An arginine on a helix near the target's C-terminus sat at the heart of this binding site, offering a long aliphatic stem for packing and a charged tip for hydrogen bonding, with a run of leucines around it. The target was acyl-homoserine-lactone synthase from Acetobacter indonesiensis, and the binder was a 63-residue, three-helix minibinder.

Target sequence: MLYQFSYVQRHAFSKAYAEMLNARAAVCQDRPEWAAHMRYPAGEDVLDHTCNPVYFVSMDEAGRHMASMRIMPTTGDTVLRHNFRDVFTNCPDITSPDVWEYSLFCSSVDTTTPSGRYAAADVTKAVCRRALESGIRQIVGVYDTGLFRIARRLGWEPSTIATDGDTGELLVGVWDVTPLTLRHIAELQLLGV

Starting binder: MLELPEDLTPEDKKALLNALDDTEEIEAKREEFLKNGPLTPEQKKELKSMFFEKFKKNGGKLR

Computed backbone of the complex, before any changes:
């Protein structure tokens, strides 16, 4: 089951919101290259409180978290501005009503398994669809090699616009929002590749 | 620039969104197939064809 709601609506989706926060604290904190920049031991961060993000949460029939992410406007604060200040050399400061930032893709199940891949694809498909219906042309965000492999498997590859100056392990990507991309995501979800 | 880069006409975009709201039959067929193990190449072709037919039934023209 996929849940889509904003921060101001979180009380109407209290189970999904709580499960997403637990997943962030338990699942998404494993990566040392990210931990230097993003820490959320209680699950929420300041951007949840200040940016009114839209959340996409996939849960199984038992109400357990499968996958989630958030998006927020680039016209306010963002993960790039708040958490990654001065990290990415020559990264443009994208500020547009047509461009939103994603962050905090979390999967509680291995995305190479059928159920894990299906849930990750549900979240990704819903993000792309919401963006397309809202007139959003691009999604921007920080990624690494692991997220790139997931995104490619799901049919939505980014273009790289910046890399971190120290290690090159973190990158800034742009995902184009088009109807063909949405169709491709949906087809790959059905095929289980 | 005032235009989005569009690979689809407005009609194809609408057809896609309508097809995505009408996937229950396809998902049920997929679950039926998965009862017998991983999807075969023939089963994948059938699922892809079912999705494409939903797109065409809603007025979609792009392959």
């Amino acid at each position: 089951m996929l849940y889509q709601f904003s921060y101001v609506q979180r009380h109407a989706f209290s189970k999904a919101y709580a499960e997403m926060l637990n997943a962030r604290a338990a699942v998404c904190q494993d990566r040392p290259e990210w931990a230097a920049h993003m820490r959320y031991p209680a699950g929420e961060d300041v951007l949840d409180h200040t940016c009114n993000p839209v959340y996409f949460v996939s849960m199984d029939e038992a109400g357990r978290h499968m996958a989630s992410m958030r998006i927020m406007p680039t016209t306010g604060d963002t993960v790039l501005r708040h958490n990654f200040r001065d990290v990415f050399t020559n990264c443009p400061d994208i500020t547009s009503p047509d461009v939103w930032e994603y962050s905090l893709f979390c999967s509680s199940v291995d995305t190479t398994t059928p159920s894990g891949r299906y849930a990750a694809a549900d979240v990704t498909k819903a993000v792309c669809r919401r963006a397309l219906e809202s007139g959003i042309r691009q999604i921007v965000g920080v990624y690494d090699t692991g997220l790139f492999r997931i995104a490619r498997r799901l049919g939505w590859e980014p273009s790289t616009i910046a890399t971190d100056g120290d290690t090159g392990e973190l990158l800034v990507g742009v995902w184009d929002v088009t109807p063909l991309t949405l169709r491709h995501i949906a087809e790959l979800q059905l095929l289980g590749v | 620039m005032l235009e989005l880069p569009e690979d689809l006409t407005p009609e194809d975009k609408k057809a896609l969104l309508n097809a995505l709201d009408d996937t229950e039959e396809i998902e049920a067929k997929r679950e039926e197939f998965l009862k017998n193990g991983p999807l075969t190449p023939e089963q994948k072709k059938e699922l892809k064809s079912m999705f494409f037919e939903k797109f065409k039934k809603n007025g979609g023209k792009l392959r």

All structures and binding outcomes here were predicted by computer, not measured. Each variant was compared with its parent, the best design up to that point.

At the start, that arginine, target Arg183, lay against binder Leu16 and Phe51 and hydrogen bonded to the backbone of the binder's tail. The binder's N-terminal loop and first helix covered target Pro179, Leu180 and Leu182, while binder Asp21 formed a salt bridge with target Arg129. The second and third helices and the loop between them met target Tyr118, Leu190 and Leu191.

Relative to the parent, K44I was predicted to disfavor complex formation. Lys44, in the binder's third helix, had rested against target Leu191, and the variant could not be placed reliably. A lysine can pack with its flexible carbon chain, which a shorter, branched isoleucine may have been unable to imitate.

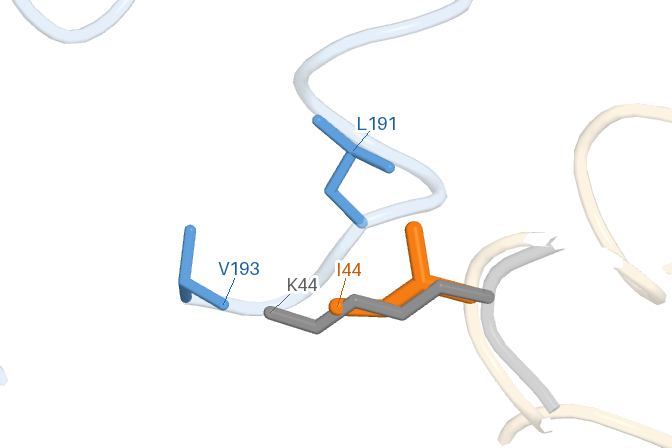
K44I beside target Leu191 and Val193, with the old side chain in gray, the new one in orange and target residues in blue. Only one of the repeated predictions is pictured each time, with dashes for its possible hydrogen bonds; the text goes by what most predictions agree on, which may be fewer bonds.

When K48N was modeled, the complex was destabilized. Lys48, a turn further along the third helix, had only grazed target Glu187 and Leu191, and no dependable structure emerged for the variant. Such light contact explained little, though the lost positive charge near Glu187 or asparagine's poor fit to helices could have mattered.

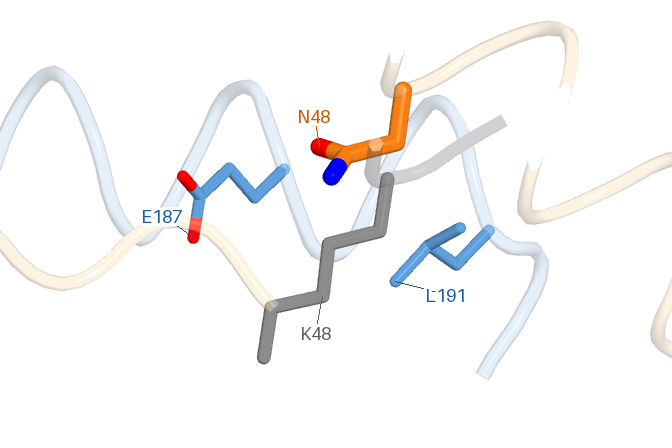
K48N near target Glu187 and Leu191.

With K44Y in place, predicted binding was weaker than for the parent. The binder's position became uncertain, so nothing showed whether the ring could replace lysine against target Leu191. Both an aliphatic and an aromatic replacement had now fallen short, suggesting that lysine's flexibility or charge was useful here.

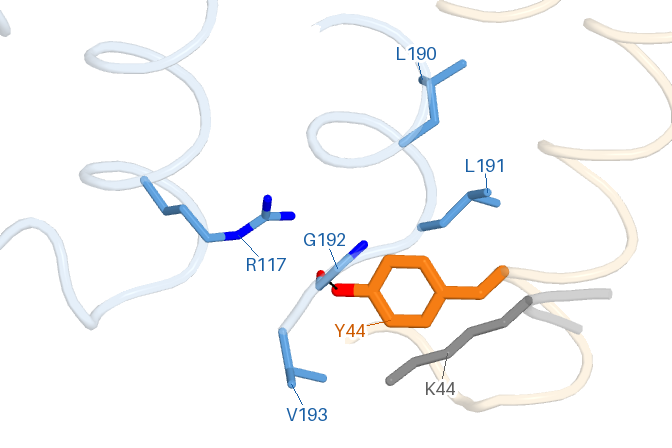
K44Y with target Arg117, Leu190, Leu191, Gly192 and Val193.

The binder was changed by L16A, and computed binding was impaired. Leu16, in the first helix, had nestled among target Pro179, Leu182 and Arg183. The variant had no trustworthy placement, but a lone methyl group would probably have left much of this nonpolar patch uncovered.

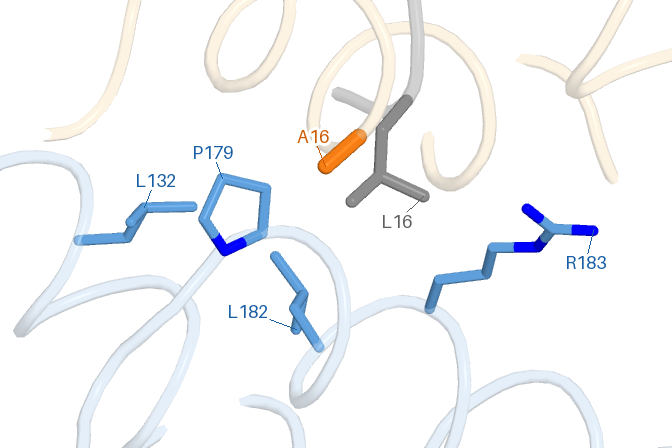
L16A among target Leu132, Pro179, Leu182 and Arg183.

L8F was likely an improvement in predicted binding. Leu8, in the binder's N-terminal loop, had lain on target Pro179 and Leu180, and phenylalanine kept the same partners. Aromatic rings often stack well on proline, and the broader face may have covered this surface more fully. This variant became the parent.

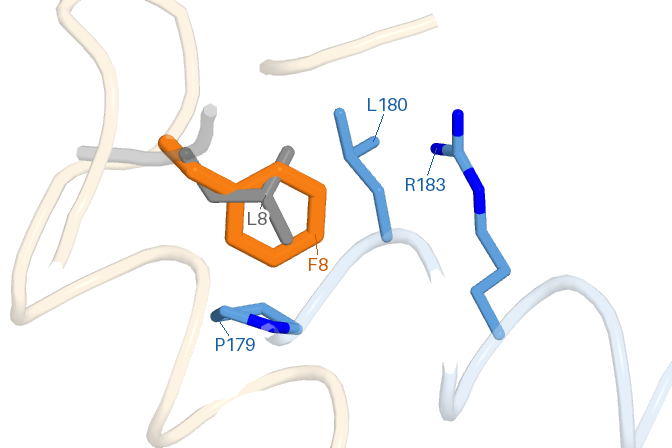
L8F beside target Pro179, Leu180 and Arg183.

The thing to know about P5L, L16Y and L17Y together was that they greatly weakened the modeled interaction. Binder Pro5, in the loop, had just brushed target Leu180. In the first helix, Leu16 had filled the patch by target Leu182, and Leu17 had both packed against target Arg129 and made a backbone hydrogen bond to it. The bulky, polar tyrosines may have crowded this face, but no reliable complex was obtained and the loss could not be pinned on one mutation.

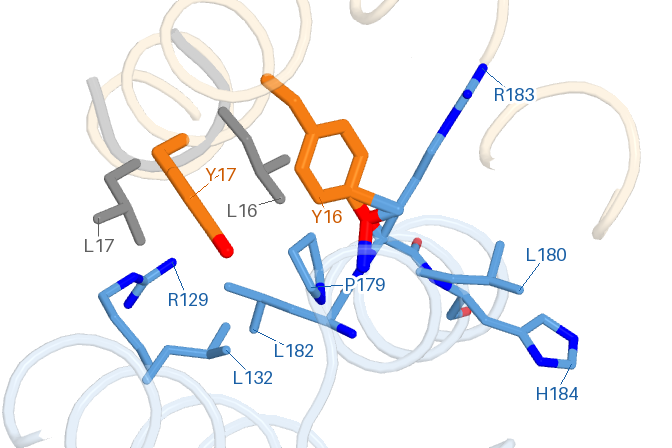
L16Y and L17Y with target residues including Arg129, Leu132, Pro179, Leu182 and Arg183.

Compared with the parent, F8L, L17I and L20M seemed in the model to strongly disfavor complex formation. The first undid the helpful ring over target Pro179 and Leu180. The others reshaped first-helix leucines that had met target Arg129 and Leu182, respectively. All the replacements were hydrophobic, yet the binder found no convincing position, which hinted that shape mattered as well as nonpolar character.

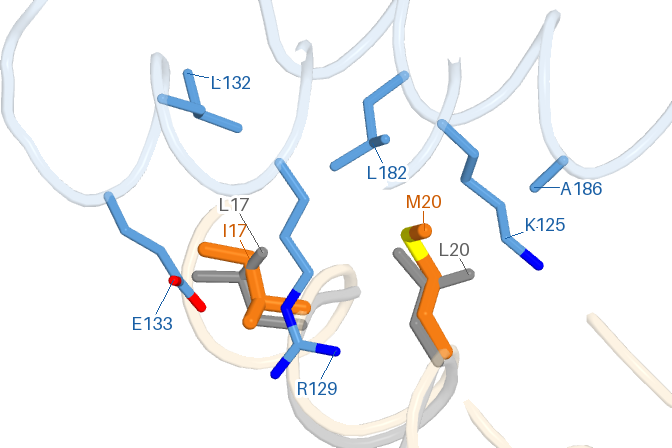
L20M and L17I with target residues including Arg129, Glu133, Leu182 and Ala186.

When I26V, L39I and R63D were modeled together, the complex lost stability. Binder Ile26, in the second helix, had contacted target Leu190, and Leu39, in the following loop, had contacted target Leu191. The binder's terminal Arg63 had hydrogen bonded to target Arg183 through its backbone, which aspartate could in principle also do. Poorer packing on the leucines was one possible cause, but the geometry was uncertain and the effects inseparable.

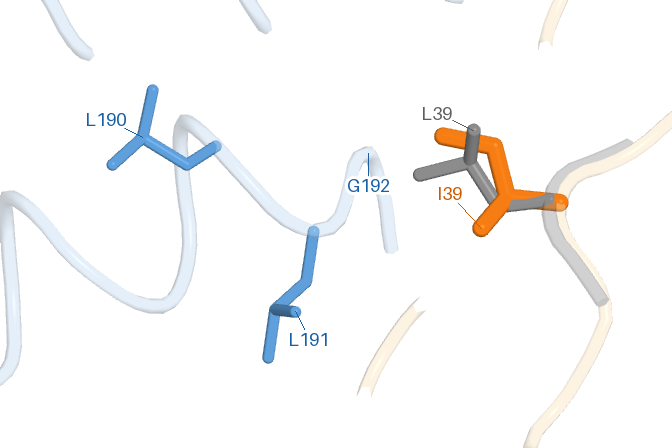
L39I beside target Leu190, Leu191 and Gly192.

With P5I, F8M and L20Y in place, binding was expected to be far weaker than the parent's. The loop lost a stiffening proline at the edge of target Leu180 and the ring over target Pro179, while a much larger residue replaced the binder leucine on target Leu182. Any of these could have contributed, and the model offered no credible arrangement to tell them apart.

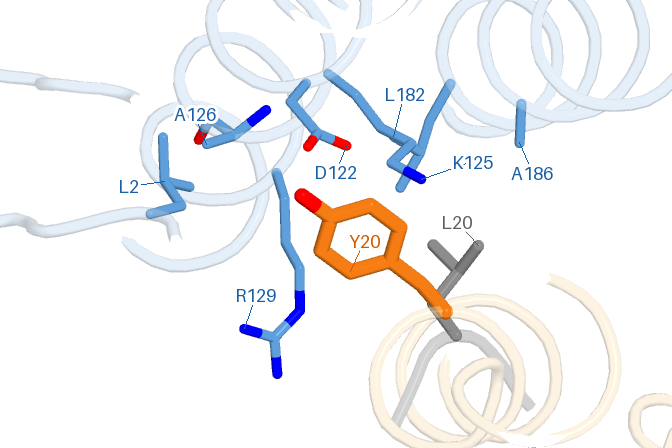
L20Y with target residues including Lys125, Arg129, Leu182 and Ala186.

The binder was altered by L4F, and a large enhancement of predicted binding followed. In the parent, loop residue Leu4 had leaned on target Pro179, whereas phenylalanine lay against target Arg183. Aromatic rings pair well with arginine, which may explain the gain. Elsewhere, binder Lys48 gained packing and a salt bridge with target Glu187, binder Phe51 reached target Ala186, and binder Arg63 lost its backbone bond to Arg183, so some benefit may have been indirect. The new parent carried Phe4 and Phe8.

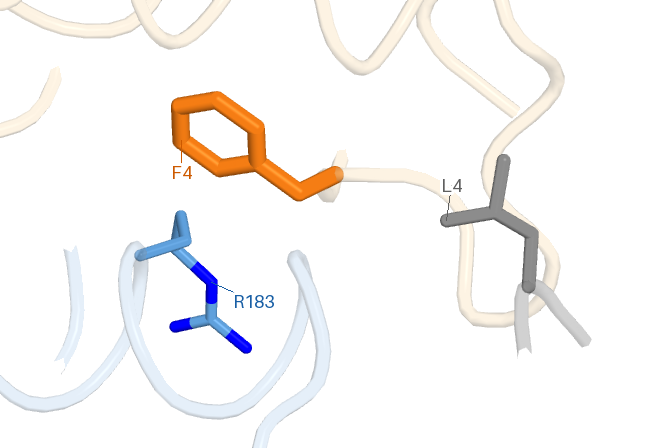
L4F beside target Arg183, with the old binder superimposed on the new pose.

The combination of F8M, K13I and F51A was likely a setback for computed binding. Met8 retained the loop's contacts with target Pro179 and Leu180, while Ile13, in the first helix, kept Pro179 but gave up target Leu132. Phe51 had reached from the third helix across target Arg183, Ala186, Glu187 and Leu190, and alanine only skimmed the last of these. Binder Leu16 also left target Leu182. New contacts, including a hydrogen bond from binder Glu27 to target Tyr118, did not compensate. Losing the Phe51 ring was a plausible cause, though it was not tested alone.

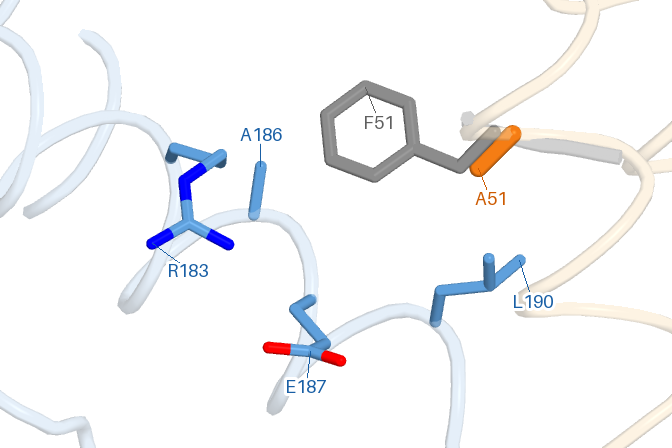
F51A facing target Arg183, Ala186, Glu187 and Leu190.

The main point about L17E was that it sharply weakened the predicted interaction. Binder Leu17 had packed along target Arg129 and Glu133. Glutamate preserved the backbone hydrogen bond to Arg129 but lost the packing and put a negative charge close to Glu133. A nearby arginine can make an acid look attractive, but here repulsion and lost nonpolar contact probably prevailed.

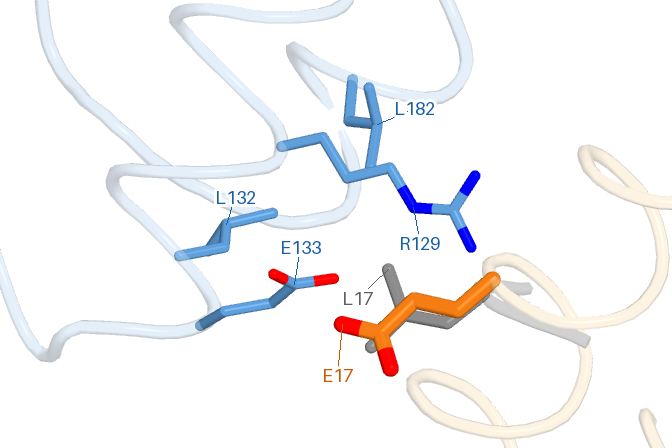
L17E with target Arg129, Leu132, Glu133 and Leu182.

Against the parent, D21Q, I26M and K44I were predicted to heavily disfavor complex formation. Glutamine removed the first-helix charge that had paired with target Arg129, methionine replaced the branched side chain on target Leu190, and K44I, by target Leu191, had already been unfavorable alone. The missing salt bridge may have added to that cost, although no firm binding mode was available to inspect.

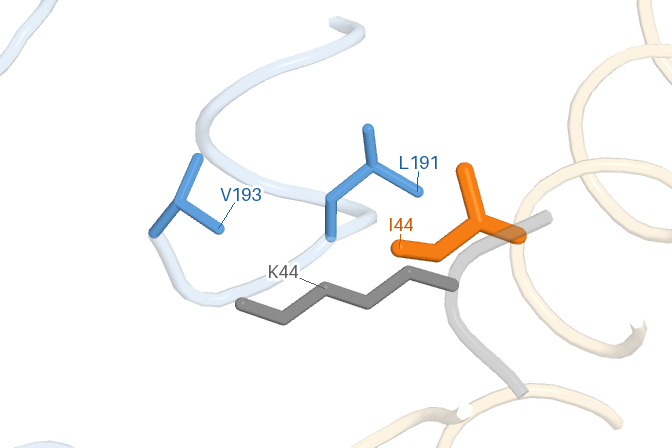
K44I near target Leu191 and Val193.

When F4Y, K13F and E27L were modeled, the complex was greatly destabilized. Locally, little changed: Tyr4 still met target Arg183, Phe13 kept lysine's partners, target Leu132 and Pro179, and Leu27, in the second helix, only grazed target Tyr118 and Leu190. Further away, binder Leu17 lost its backbone bond to target Arg129, Lys48 its salt bridge to target Glu187, and Phe51 its contact with target Ala186. Together the mutations may have shifted how the whole binder sat.

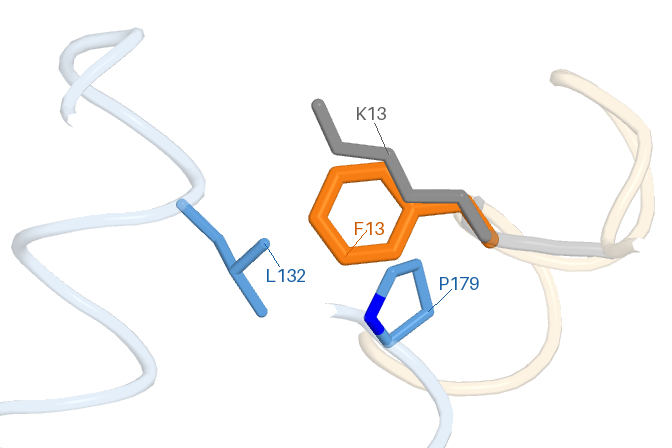
K13F beside target Leu132 and Pro179.

With E27F in place, modeled binding was much weaker than for the parent. Binder Glu27 had made only glancing contact with target Tyr118, too little to explain so large a drop, and the variant could not be positioned with confidence. Both variants with a hydrophobic residue here fared badly, consistent with a preference for a polar side chain.

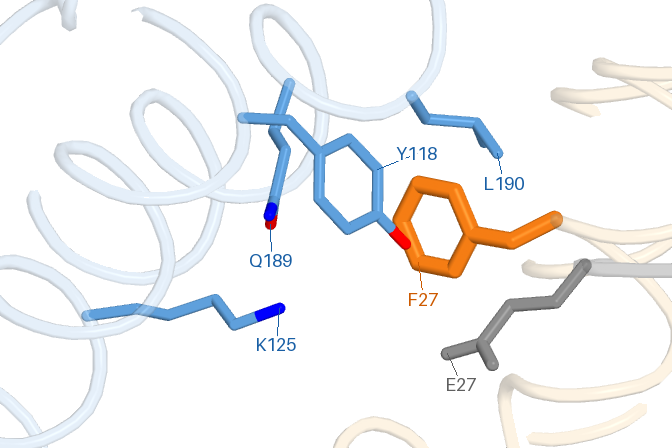
E27F with target Tyr118, Lys125, Gln189 and Leu190.

The binder received F4W, K13V and L34M, and predicted binding was enhanced. Trp4 kept the contact with target Arg183 using a larger ring system. Val13 stayed on target Pro179 but released target Leu132. In the second helix, Met34 reached target Val193, where leucine had had no lasting partner. Binder Lys48 lost its salt bridge to target Glu187, so that pairing appeared dispensable here. The larger ring or the added contact may have helped, but neither was isolated. All three mutations were carried forward.

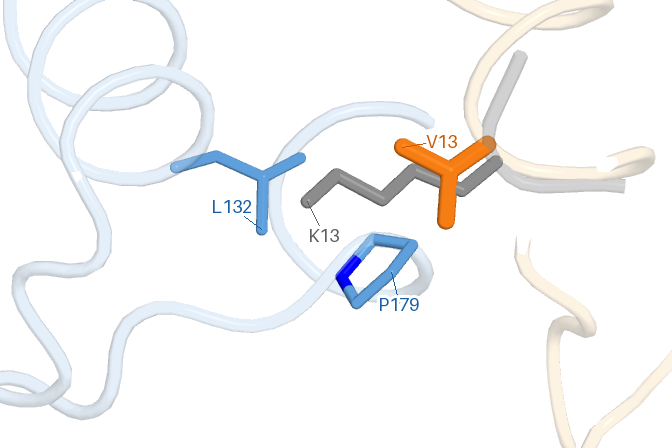
K13V beside target Leu132 and Pro179.

W4Y was likely a major setback for predicted binding. Binder Trp4 had rested on target Arg183, whereas tyrosine held no consistent contact. Binder Phe51 also came away from target Arg183 and Ala186, and Lys48 from target Glu187. Both Tyr4 variants did poorly, even though the earlier one still reached the arginine. Aromatic character alone therefore seemed insufficient, perhaps because the hydroxyl was hard to accommodate.

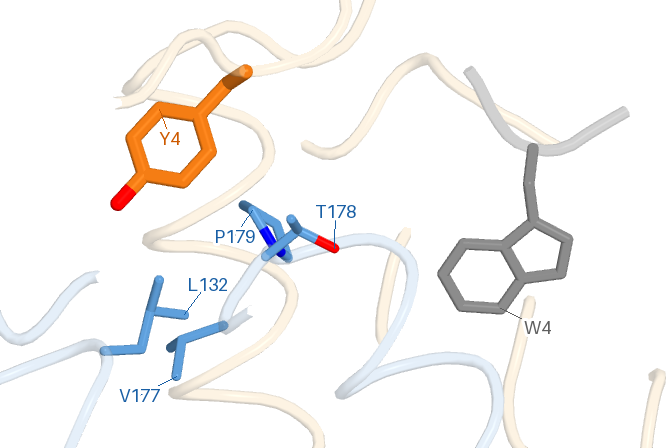
W4Y with target Leu132, Val177, Thr178 and Pro179, with the old binder superimposed on the new pose.

The best design overall carried L4W, L8F, K13V and L34M relative to the start. Its predicted binding ranked far above the starting binder's, and its interface was modeled with confidence.

Final binder: MLEWPEDFTPEDVKALLNALDDTEEIEAKREEFMKNGPLTPEQKKELKSMFFEKFKKNGGKLR

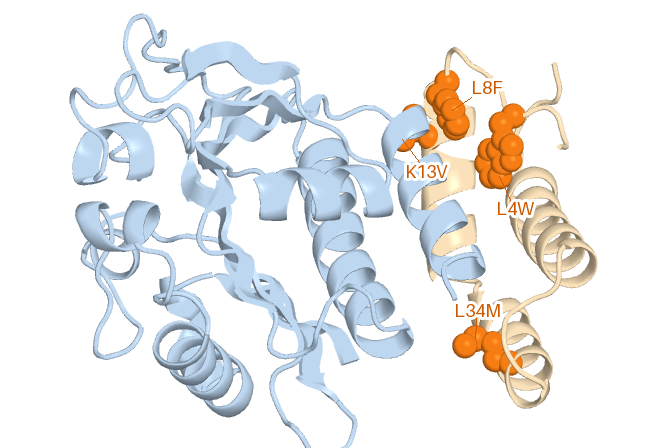
The whole final complex, with the target in pale blue, the binder in pale orange and side chains that differ from the start as orange spheres.

Against this target, the predictions favored aromatic residues in the binder's N-terminal loop: tryptophan or phenylalanine at position 4 against target Arg183, and phenylalanine at 8 over target Pro179 and Leu180. Single mutations also supported leucine at 16 on the patch by target Leu182, leucine at 17 along target Arg129 and Glu133, and lysines at 44 and 48 by target Leu191.

Support was less direct for binder Phe51 across the target's C-terminal helix, Asp21 opposite target Arg129, and the nonpolar Val13, Leu20, Ile26, Met34 and Leu39, since these changed only in combination. In the final model, binder Glu27 hydrogen bonded to target Tyr118, while Arg30, which was never varied, held target Tyr118 and Leu190.

The predictions disfavored tyrosine at binder position 4, alanine at 16, an acid at 17, a hydrophobic residue at 27, and the replacements tried for Lys44 and Lys48. They favored a binder that kept its first-helix leucines and charged interface partners for target Arg129 and Tyr118, and laid broad rings around target Pro179 and Arg183.